# An antibody Fv against ribosomal protein uS17

A methionine on a strand, with arginines and a glutamate nearby, marked this site on uS17, a protein of the bacterial small ribosomal subunit.

Target sequence: MAEPNPPHSQIPPPVPAAYTRGSRKTRTGEVISSSMNKTIVVRTVTRVPHPKFGKIVSQMKKFYVHDEANKAKTGDTVRIMETRPLSKLKRWRLVEIIQK

Starting Fv: VH: DVQLQESGPSLVKPSQTLSLTCSVTGDSISSGYWSWIRKFPGNRLEYMGYVLSEDGTFYNPSLKSRISITRDTSKNQYYLDLNSVTTEDTATYYCANFNLYYWGQGTLVTVSA VL: DIVLTQSPATLSVTPGNSVSLSCRASQSVEDSLHWYQQKSHESPRLLIKYAKIRESGIPSRFRGRGRGTRFRLSINSVETEDFGMYFCQQSADERATFGGGTKLEIK

Here is the predicted structure of the unmutated complex.
């Protein structure tokens, strides 16, 4: 006879923080600095319409990104995701090294 | 290599809580994001959500407050609880890493009286 | 919310012929679009990541292209082991949305 597993949580569904927040965005970019402890600097490139001419141009942004294991190195292509503020400038976390 | 394995009952009655375990080997669950995905009859995939210790969890809004994803780092396991199930929750359930590169083999859960 | 629309829903092909599968995103996902294959009784298998990068061990007959909102997966000279479901999936946000899939079946 099969017996169902008990629930891992005995608490009624909470009012979850995730229920009330918007979705976290991800970005891809290149690591341009990895010399800091548990922090990398990532440059992202997006293609956006030029506000005056309408043609597609590249827009660059830099992010301070948490790298808990110090895994990423300068030159790596990485994926980063929004996270809670970890410091004044660090609001992103490393989630994948795509290419080394 | 990272390996994931789902376990739990294959049959759950309507209105009960569907509870599954994912056992992870080859990596520690304390350092990353860990996901649940399901595939309905008719081959539609739905990302259900993830769990992470520092940033909490994410749950697909389609599941609203019915879903809970938790973990036990001492067992290197994470869990899915889906409350108040109906026959529409009949699906094959998969655990996977955050990037969806490593998947468990899947477990079919049928919701039937 | 990002919606991924795959077409066609079903694609019948004789082995040896080439096919192209479509995935359209309701808003730009840039290159954060991935392709999975799922055969009967198997877990999904990553084929192509970031629109164009073939995963290790994936045959060169699988090719991805696209950026922004329109993406295609090409399979040159379909082999019998290629039949099954194909899904696109976006990673531009944490919702990780899947497309509805394309069934590739023998003609």
């Amino acid at each position: 006879m099969a017996e169902p597993n008990p629930p891992h949580s005995q608490i009624p569904p909470p009012v979850p923080a995730a229920y009330t927040r918007g979705s976290r965005k991800t970005r891809t970019g290149e690591v341009i600095s990895s010399s800091m402890n548990k922090t990398i600097v990532v440059r992202t490139v997006t293609r956006v319409p030029h506000p005056k001419f309408g043609k597609i141009v590249s827009q660059m942004k830099k992010f301070y990104v948490h790298d808990e294991a110090n895994k990423a190195k300068t030159g790596d292509t990485v994926r980063i995701m929004e996270t809670r503020p970890l410091s004044k400038l660090k609001r992103w976390r490393l989630v994948e090294i795509i290419q080394k | 290599d990272v390996q994931l394995q789902e376990s739990g009952p294959s049959l759950v009655k309507p209105s009960q809580t569907l509870s599954l375990t994912c056992s992870v080997t080859g990596d520690s669950i304390s350092s990353g994001y860990w996901s649940w995905i399901r595939k309905f009859p008719g081959n539609r995939l739905e990302y259900m959500g993830y769990v992470l210790s520092e940033d909490g969890t994410f749950y697909n809004p389609s599941l609203k407050s019915r879903i809970s994803i938790t973990r036990d780092t001492s067992k290197n396991q994470y869990y899915l609880d889906l409350n108040s199930v109906t026959t529409e929750d009949t699906a094959t359930y998969y655990c996977a890493n955050f990037n969806l590169y490593y998947w468990g083999q899947g477990t079919l859960v049928t919701v039937s009286a | 919310d990002i919606v991924l629309t795959q077409s066609p829903a079903t694609l019948s092909v004789t082995p040896g012929n080439s096919v192209s599968l479509s995935c359209r995103a309701s808003q730009s996902v840039e290159d954060s679009l991935h392709w999975y294959q799922q055969k009967s009784h198997e877990s999904p298998r990553l084929l192509i990541k970031y629109a164009k990068i073939r995963e290790s061990g994936i045959p060169s007959r699988f090719r991805g292209r696209g950026r922004g909102t329109r993406f295609r997966l090409s399979i040159n000279s379909v082999e019998t082991e290629d039949f099954g479901m194909y899904f696109c999936q976006q990673s531009a946000d944490e919702r990780a949305t899947f497309g509805g899939g394309t069934k590739l079946e023998i003609k």

All structures and binding outcomes here were predictions, and none was tested by experiment. HC and LC denote the binder's heavy and light chains, numbered sequentially rather than by an antibody scheme. Residues with neither label belong to the target. Each variant was made from, and compared with, the parent sequence, meaning the best design up to that point.

## The strand face and its neighbouring loop

The first variant combined HC Asn99Asp, HC Tyr101Arg and LC Ser32Glu. HC Asn99 had hydrogen-bonded to Arg79 and the Val95 backbone, HC Tyr101 had bonded to Glu96, and LC Ser32 had grazed Thr28. Under these swaps, predicted affinity fell sharply, and no reliable bound structure emerged. An acid at HC 99, beside Glu96, may have been repelled, though that swap was not isolated.

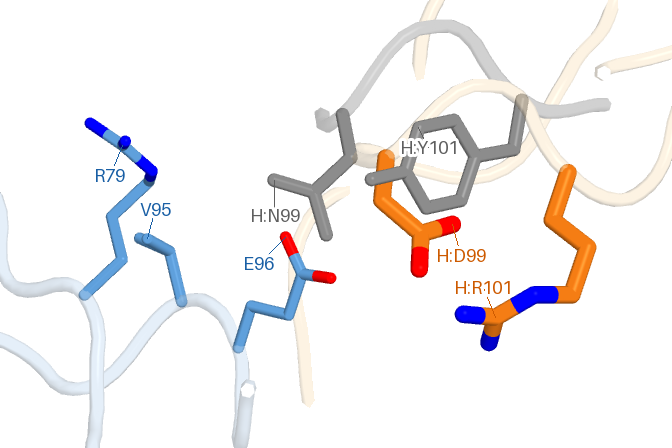
HC Asn99Asp and HC Tyr101Arg near Arg79, Val95 and Glu96, with old side chains gray, new ones orange and target residues blue. The close-ups each come from a single predicted structure, whose polar contacts are dashed; only those that persist from model to model count as bonds in the text.

LC Asp93Thr replaced a CDR-L3 acid that lay against Ser23 and Lys25. The prediction placed it above the parent sequence, and it was carried forward. The threonine only brushed Ser23 through Thr26 and Arg79, while hydrogen bonds from HC Asn99 to Val95 and LC Arg95 to Ser23 disappeared. The contacts did not explain the gain.

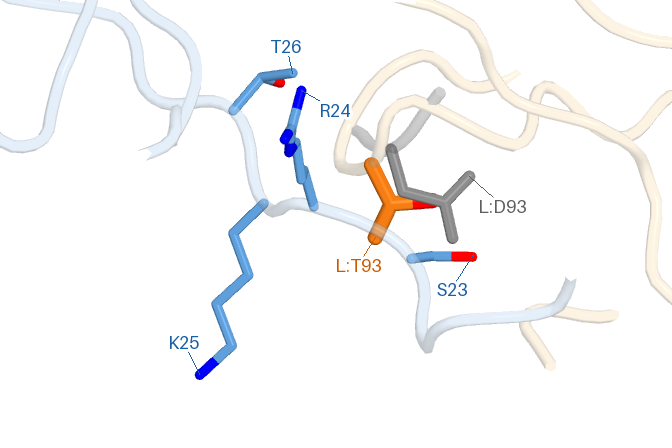
LC Asp93Thr beside Ser23, Arg24, Lys25 and Thr26.

HC Tyr101Arg was next paired with LC Ser28Leu and LC Asp31Glu. The tyrosine had bonded to Glu96, the serine had no lasting contact, and the aspartate had skimmed Thr28. According to the prediction, this variant bound worse than the parent sequence. The arginine formed no salt bridge with Glu96, LC Glu31 made no stable contact, and LC Leu28 just reached Arg47. HC Asp55 gained a salt bridge to Arg84, but HC Asn99 lost its bond to Arg79, a possible source of the decline.

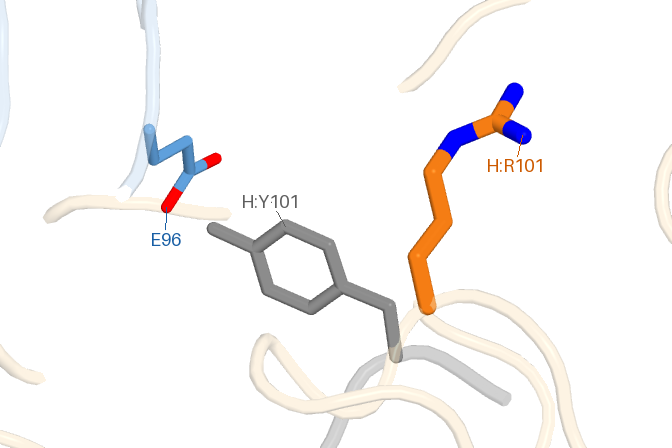
HC Tyr101Arg near Glu96.

Another variant joined LC Asp31Glu, LC Tyr50Ala and the reversal LC Thr93Asp. LC Asp31 and LC Thr93 had made only glancing contacts, whereas LC Tyr50 in CDR-L2 had rested on Thr28, Glu96 and Ile98 and hydrogen-bonded to Glu96. Its modelled binding badly underperformed the parent sequence, with no dependable placement. Losing the broad ring and its hydroxyl was the likeliest cause, although the earlier threonine gain had also been undone.

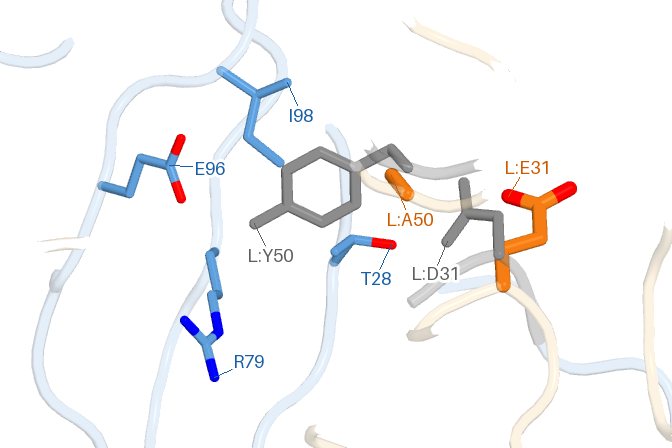
LC Tyr50Ala and LC Asp31Glu laid onto the earlier pose, with Thr28, Arg79, Glu96 and Ile98.

HC Phe98Trp enlarged the CDR-H3 ring that sat on Met81 and Val95. This variant was predicted to bind far worse, and it could not be docked with confidence. The larger indole perhaps did not fit among the neighbours it had in this parent sequence.

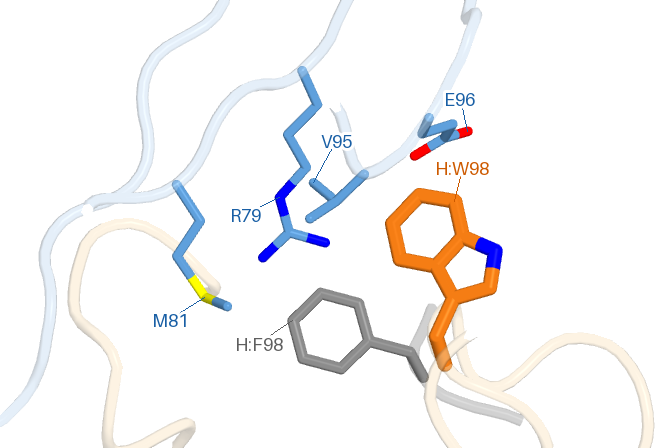
HC Phe98Trp laid onto the earlier pose, with Arg79, Met81, Val95 and Glu96.

## The light chain along Arg21 to Thr28

LC Lys49Arg, LC Ile53Trp and LC Ala92Pro came together. The lysine and isoleucine had lightly touched Ile98, the latter also Gln99, and the alanine's backbone had bonded to Thr26. Under these swaps, computed affinity dropped steeply. Yet the arginine gained a salt bridge to Glu96 and a bond to the Ile98 backbone, the tryptophan grazed Gln99, and the proline kept the Thr26 bonds. LC Glu30 lost contact with Thr46 and LC Tyr50 with Thr28, so the light chain may have shifted.

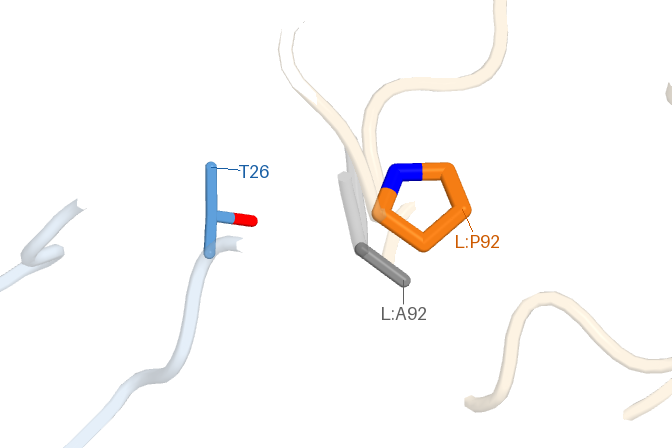
LC Ala92Pro beside Thr26.

LC Ala92Asp changed the same Thr26-bonded position alone. The prediction put it level with the parent sequence, and it was not kept. The backbone bonds survived and a salt bridge to Lys25 appeared. Such a bridge may barely repay the cost of stripping water from its charges.

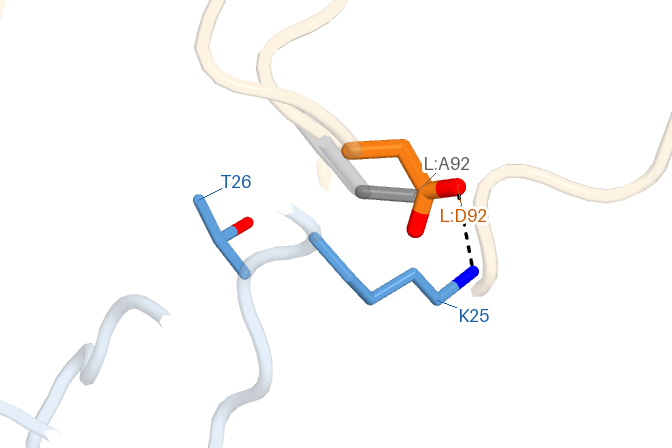
LC Ala92Asp with Lys25 and Thr26.

LC Asp31Asn removed a CDR-L1 charge that had skimmed Thr28. According to the prediction, it bound much like the parent sequence, which stayed in place. The asparagine made the same faint contact, suggesting that the charge mattered little. A distant bond from HC Thr21 to His8 was lost without evident cost.

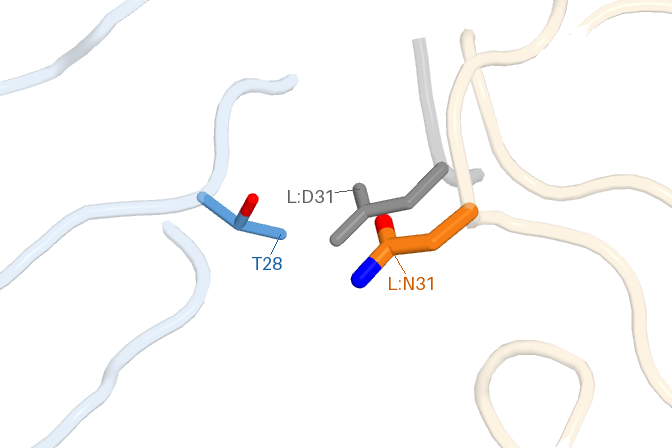
LC Asp31Asn near Thr28.

LC Glu94Leu replaced an acid that formed a salt bridge with Arg21, lay along Ser23 and Arg24, and bonded to the Arg24 backbone. Its predicted binding fell far short of the parent sequence, and no convincing complex formed. Leucine offers neither charge nor side-chain hydrogen bonds, so this basic loop probably lost an anchor.

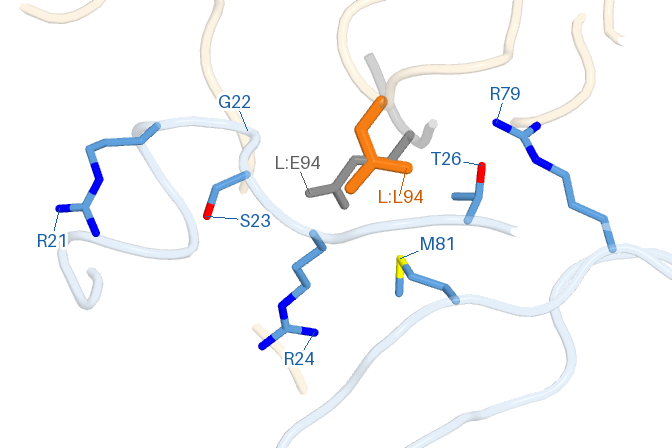
LC Glu94Leu with Arg21, Gly22, Ser23, Arg24, Thr26, Arg79 and Met81.

## The rings around Glu96 and Met81

HC Tyr101Asn, LC Tyr50Leu and LC Arg95Leu changed both tyrosines that bonded to Glu96, along with an arginine that brushed Ser23. The variant was expected to bind much worse, and its position on the target was uncertain. Leucine could not reproduce the flat ring or hydroxyl of LC Tyr50, which again made that position a suspect, though never one tested alone.

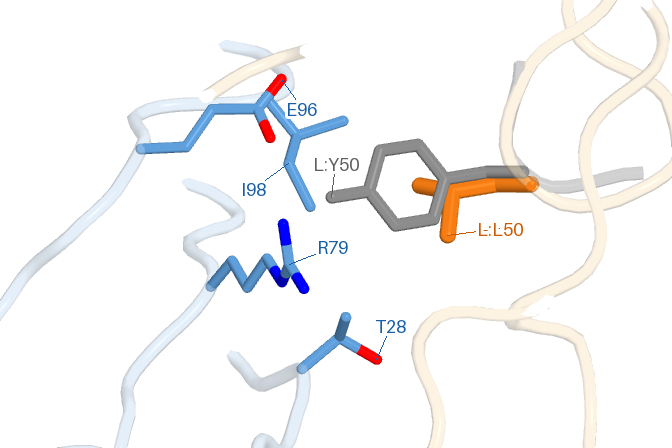
LC Tyr50Leu laid onto the earlier pose, with Thr28, Arg79, Glu96 and Ile98.

HC Tyr33Phe took the hydroxyl from a CDR-H1 ring pressed against Met81, Arg93 and Val95. Under this swap, predicted affinity hardly moved, and the tyrosine was retained. Phenylalanine covered the same residues, so the ring apparently did the work. The bond from HC Thr21 to His8 again lapsed.

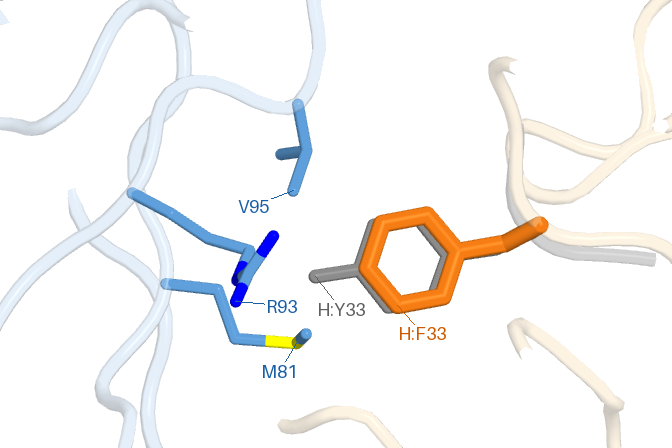
HC Tyr33Phe against Met81, Arg93 and Val95.

## The heavy-chain loops from Arg24 to Val95

HC Ser30Phe, HC Gly56Asp and HC Tyr101His altered two residues with no persistent contact and the tyrosine bonded to Glu96. Modelling ranked this variant above the parent sequence, and all three swaps were carried forward. HC Phe30 and its neighbour HC Ser31 settled against Glu68, and HC Asp56 formed a salt bridge with Arg24. HC Tyr50 also bonded to Arg24 and met Met81. The histidine lost touch with Glu96, so that bond was dispensable here. The wider CDR-H1 and CDR-H2 footprint probably helped, but no single swap could be credited.

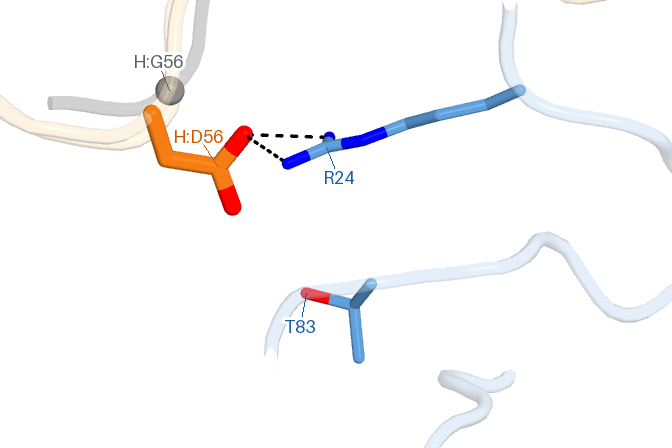
HC Gly56Asp near Arg24 and Thr83.

HC Phe98Trp and LC Ala92Asp then returned alongside LC Ser32Ala. The phenylalanine had covered Met81 and Val95, the alanine had backbone bonds to Thr26, and the serine had no stable partner. According to the prediction, this variant bound better, and it became the parent sequence. The tryptophan additionally reached Thr26, LC Asp92 paired with Lys25, and LC Ala32 grazed Arg79. HC Ser31 gained a backbone bond to Arg93, while HC Asn99 traded its bond to Val95 for one to Glu96. The smaller LC Ala32, or the swaps kept earlier, may have accommodated the previously disruptive tryptophan.

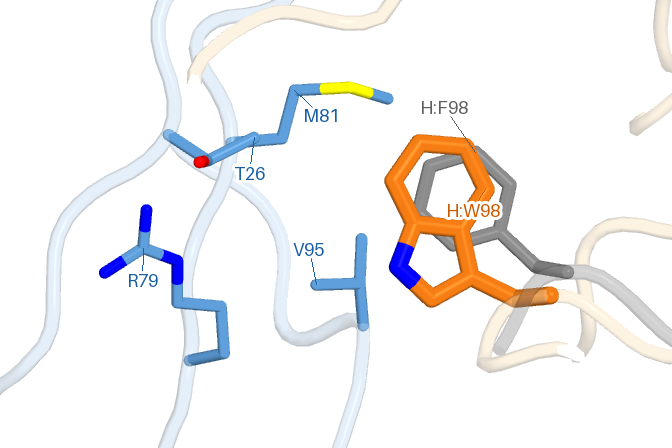
HC Phe98Trp with Thr26, Arg79, Met81 and Val95.

HC Leu52Thr shortened a CDR-H2 side chain that leaned on Arg93. Its computed binding lagged far behind the parent sequence, with no trustworthy docking. A small polar residue presumably could not cover the arginine's aliphatic stem as leucine had.

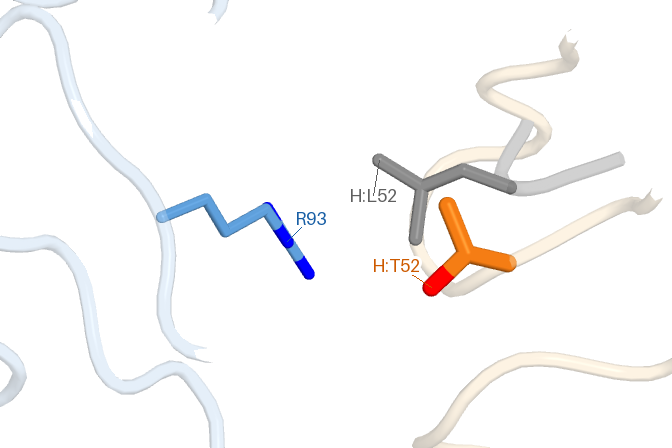
HC Leu52Thr laid onto the earlier pose, with Arg93.

HC Tyr33Pro, HC Asp56Phe and LC Asp92Arg replaced the ring on Met81, Arg93 and Val95 and the acids paired with Arg24 and Lys25. The variant was predicted to bind far worse. The proline touched only Val95, and the Glu68 contacts vanished. HC Phe56 spread over Arg24, Met81, Thr83 and Arg93, while LC Arg92 kept the Thr26 bonds but sat near the like-charged Arg27. Lost packing and repulsion plausibly outweighed new salt bridges from HC Asp55 to Arg84 and LC Glu94 to Arg24.

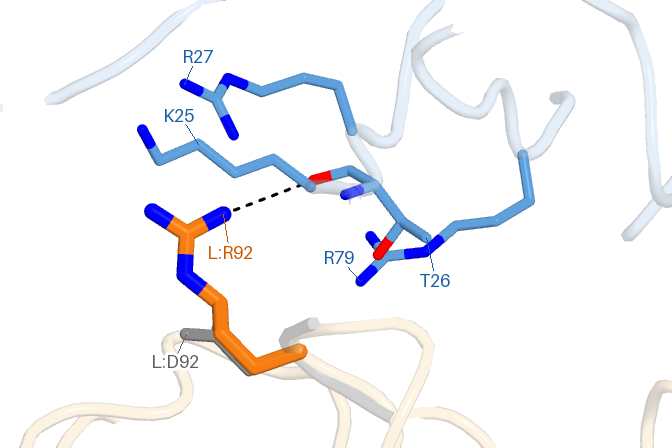
LC Asp92Arg with Lys25, Thr26, Arg27 and Arg79.

HC Leu52Trp enlarged the side chain resting on Arg93. Under this swap, modelled affinity declined. The indole reached His66 as well as Arg93, and HC Asp56 gained a salt bridge to Arg93. However, the bonds from HC Ser31 to Arg93 and HC Tyr50 to Arg24 were lost, and HC Glu54 came near the like-charged Glu68. The extra bulk probably displaced the loops.

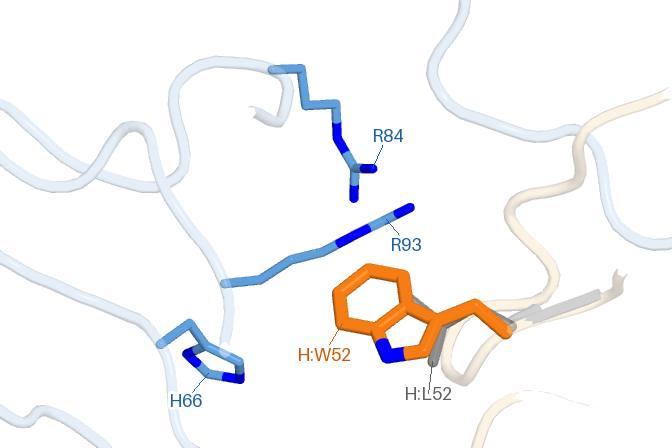
HC Leu52Trp with His66, Arg84 and Arg93.

HC Trp98Phe reversed the swap at the ring touching Thr26, Met81 and Val95. The prediction placed it alongside the parent sequence, which was retained. Phenylalanine lost only the Thr26 contact, so tryptophan had apparently been tolerated rather than responsible for the earlier gain.

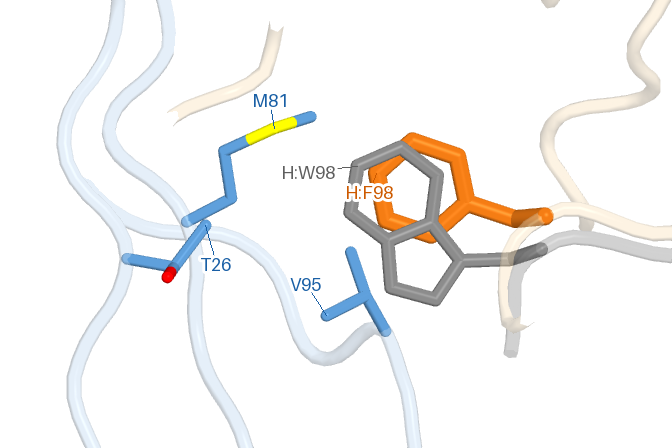
HC Trp98Phe with Thr26, Met81 and Val95.

## The whole interface

The best design carried HC Ser30Phe, HC Gly56Asp, HC Phe98Trp, HC Tyr101His, LC Ser32Ala, LC Ala92Asp and LC Asp93Thr. It was predicted to bind far better than the starting Fv, with a confidently modelled interface.

Final Fv: VH: DVQLQESGPSLVKPSQTLSLTCSVTGDSIFSGYWSWIRKFPGNRLEYMGYVLSEDDTFYNPSLKSRISITRDTSKNQYYLDLNSVTTEDTATYYCANWNLHYWGQGTLVTVSA VL: DIVLTQSPATLSVTPGNSVSLSCRASQSVEDALHWYQQKSHESPRLLIKYAKIRESGIPSRFRGRGRGTRFRLSINSVETEDFGMYFCQQSDTERATFGGGTKLEIK

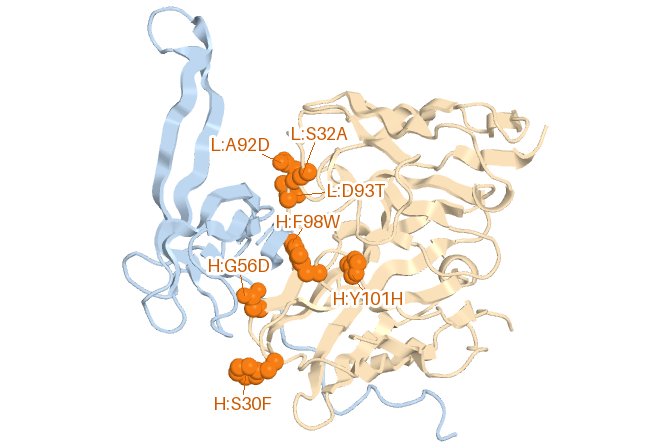
The final complex, with the target pale blue, the binder pale orange and side chains that differ from the start as orange spheres.

The predictions favored aromatic rings at HC 33 and HC 98 over Met81 and Val95, with phenylalanine sufficient at either, and a medium-sized leucine at HC 52 against Arg93. At Glu96, the favored designs kept LC Tyr50 and a neutral HC Asn99. The basic loop suited glutamate at LC 94 facing Arg21, backbone bonds from LC 91 and LC 92 to Thr26, and threonine over aspartate at LC 93. HC Asp56 at Arg24 and HC Phe30 at Glu68 were favored as part of a group.

The predictions argued against a hydrophobic residue at LC 94 and against shrinking or enlarging HC Leu52. From combined swaps only, they also disfavored removing the ring at LC 50 or HC 33 and placing arginine at HC 101 or LC 92. An added salt bridge was not, by itself, a sign of better predicted binding.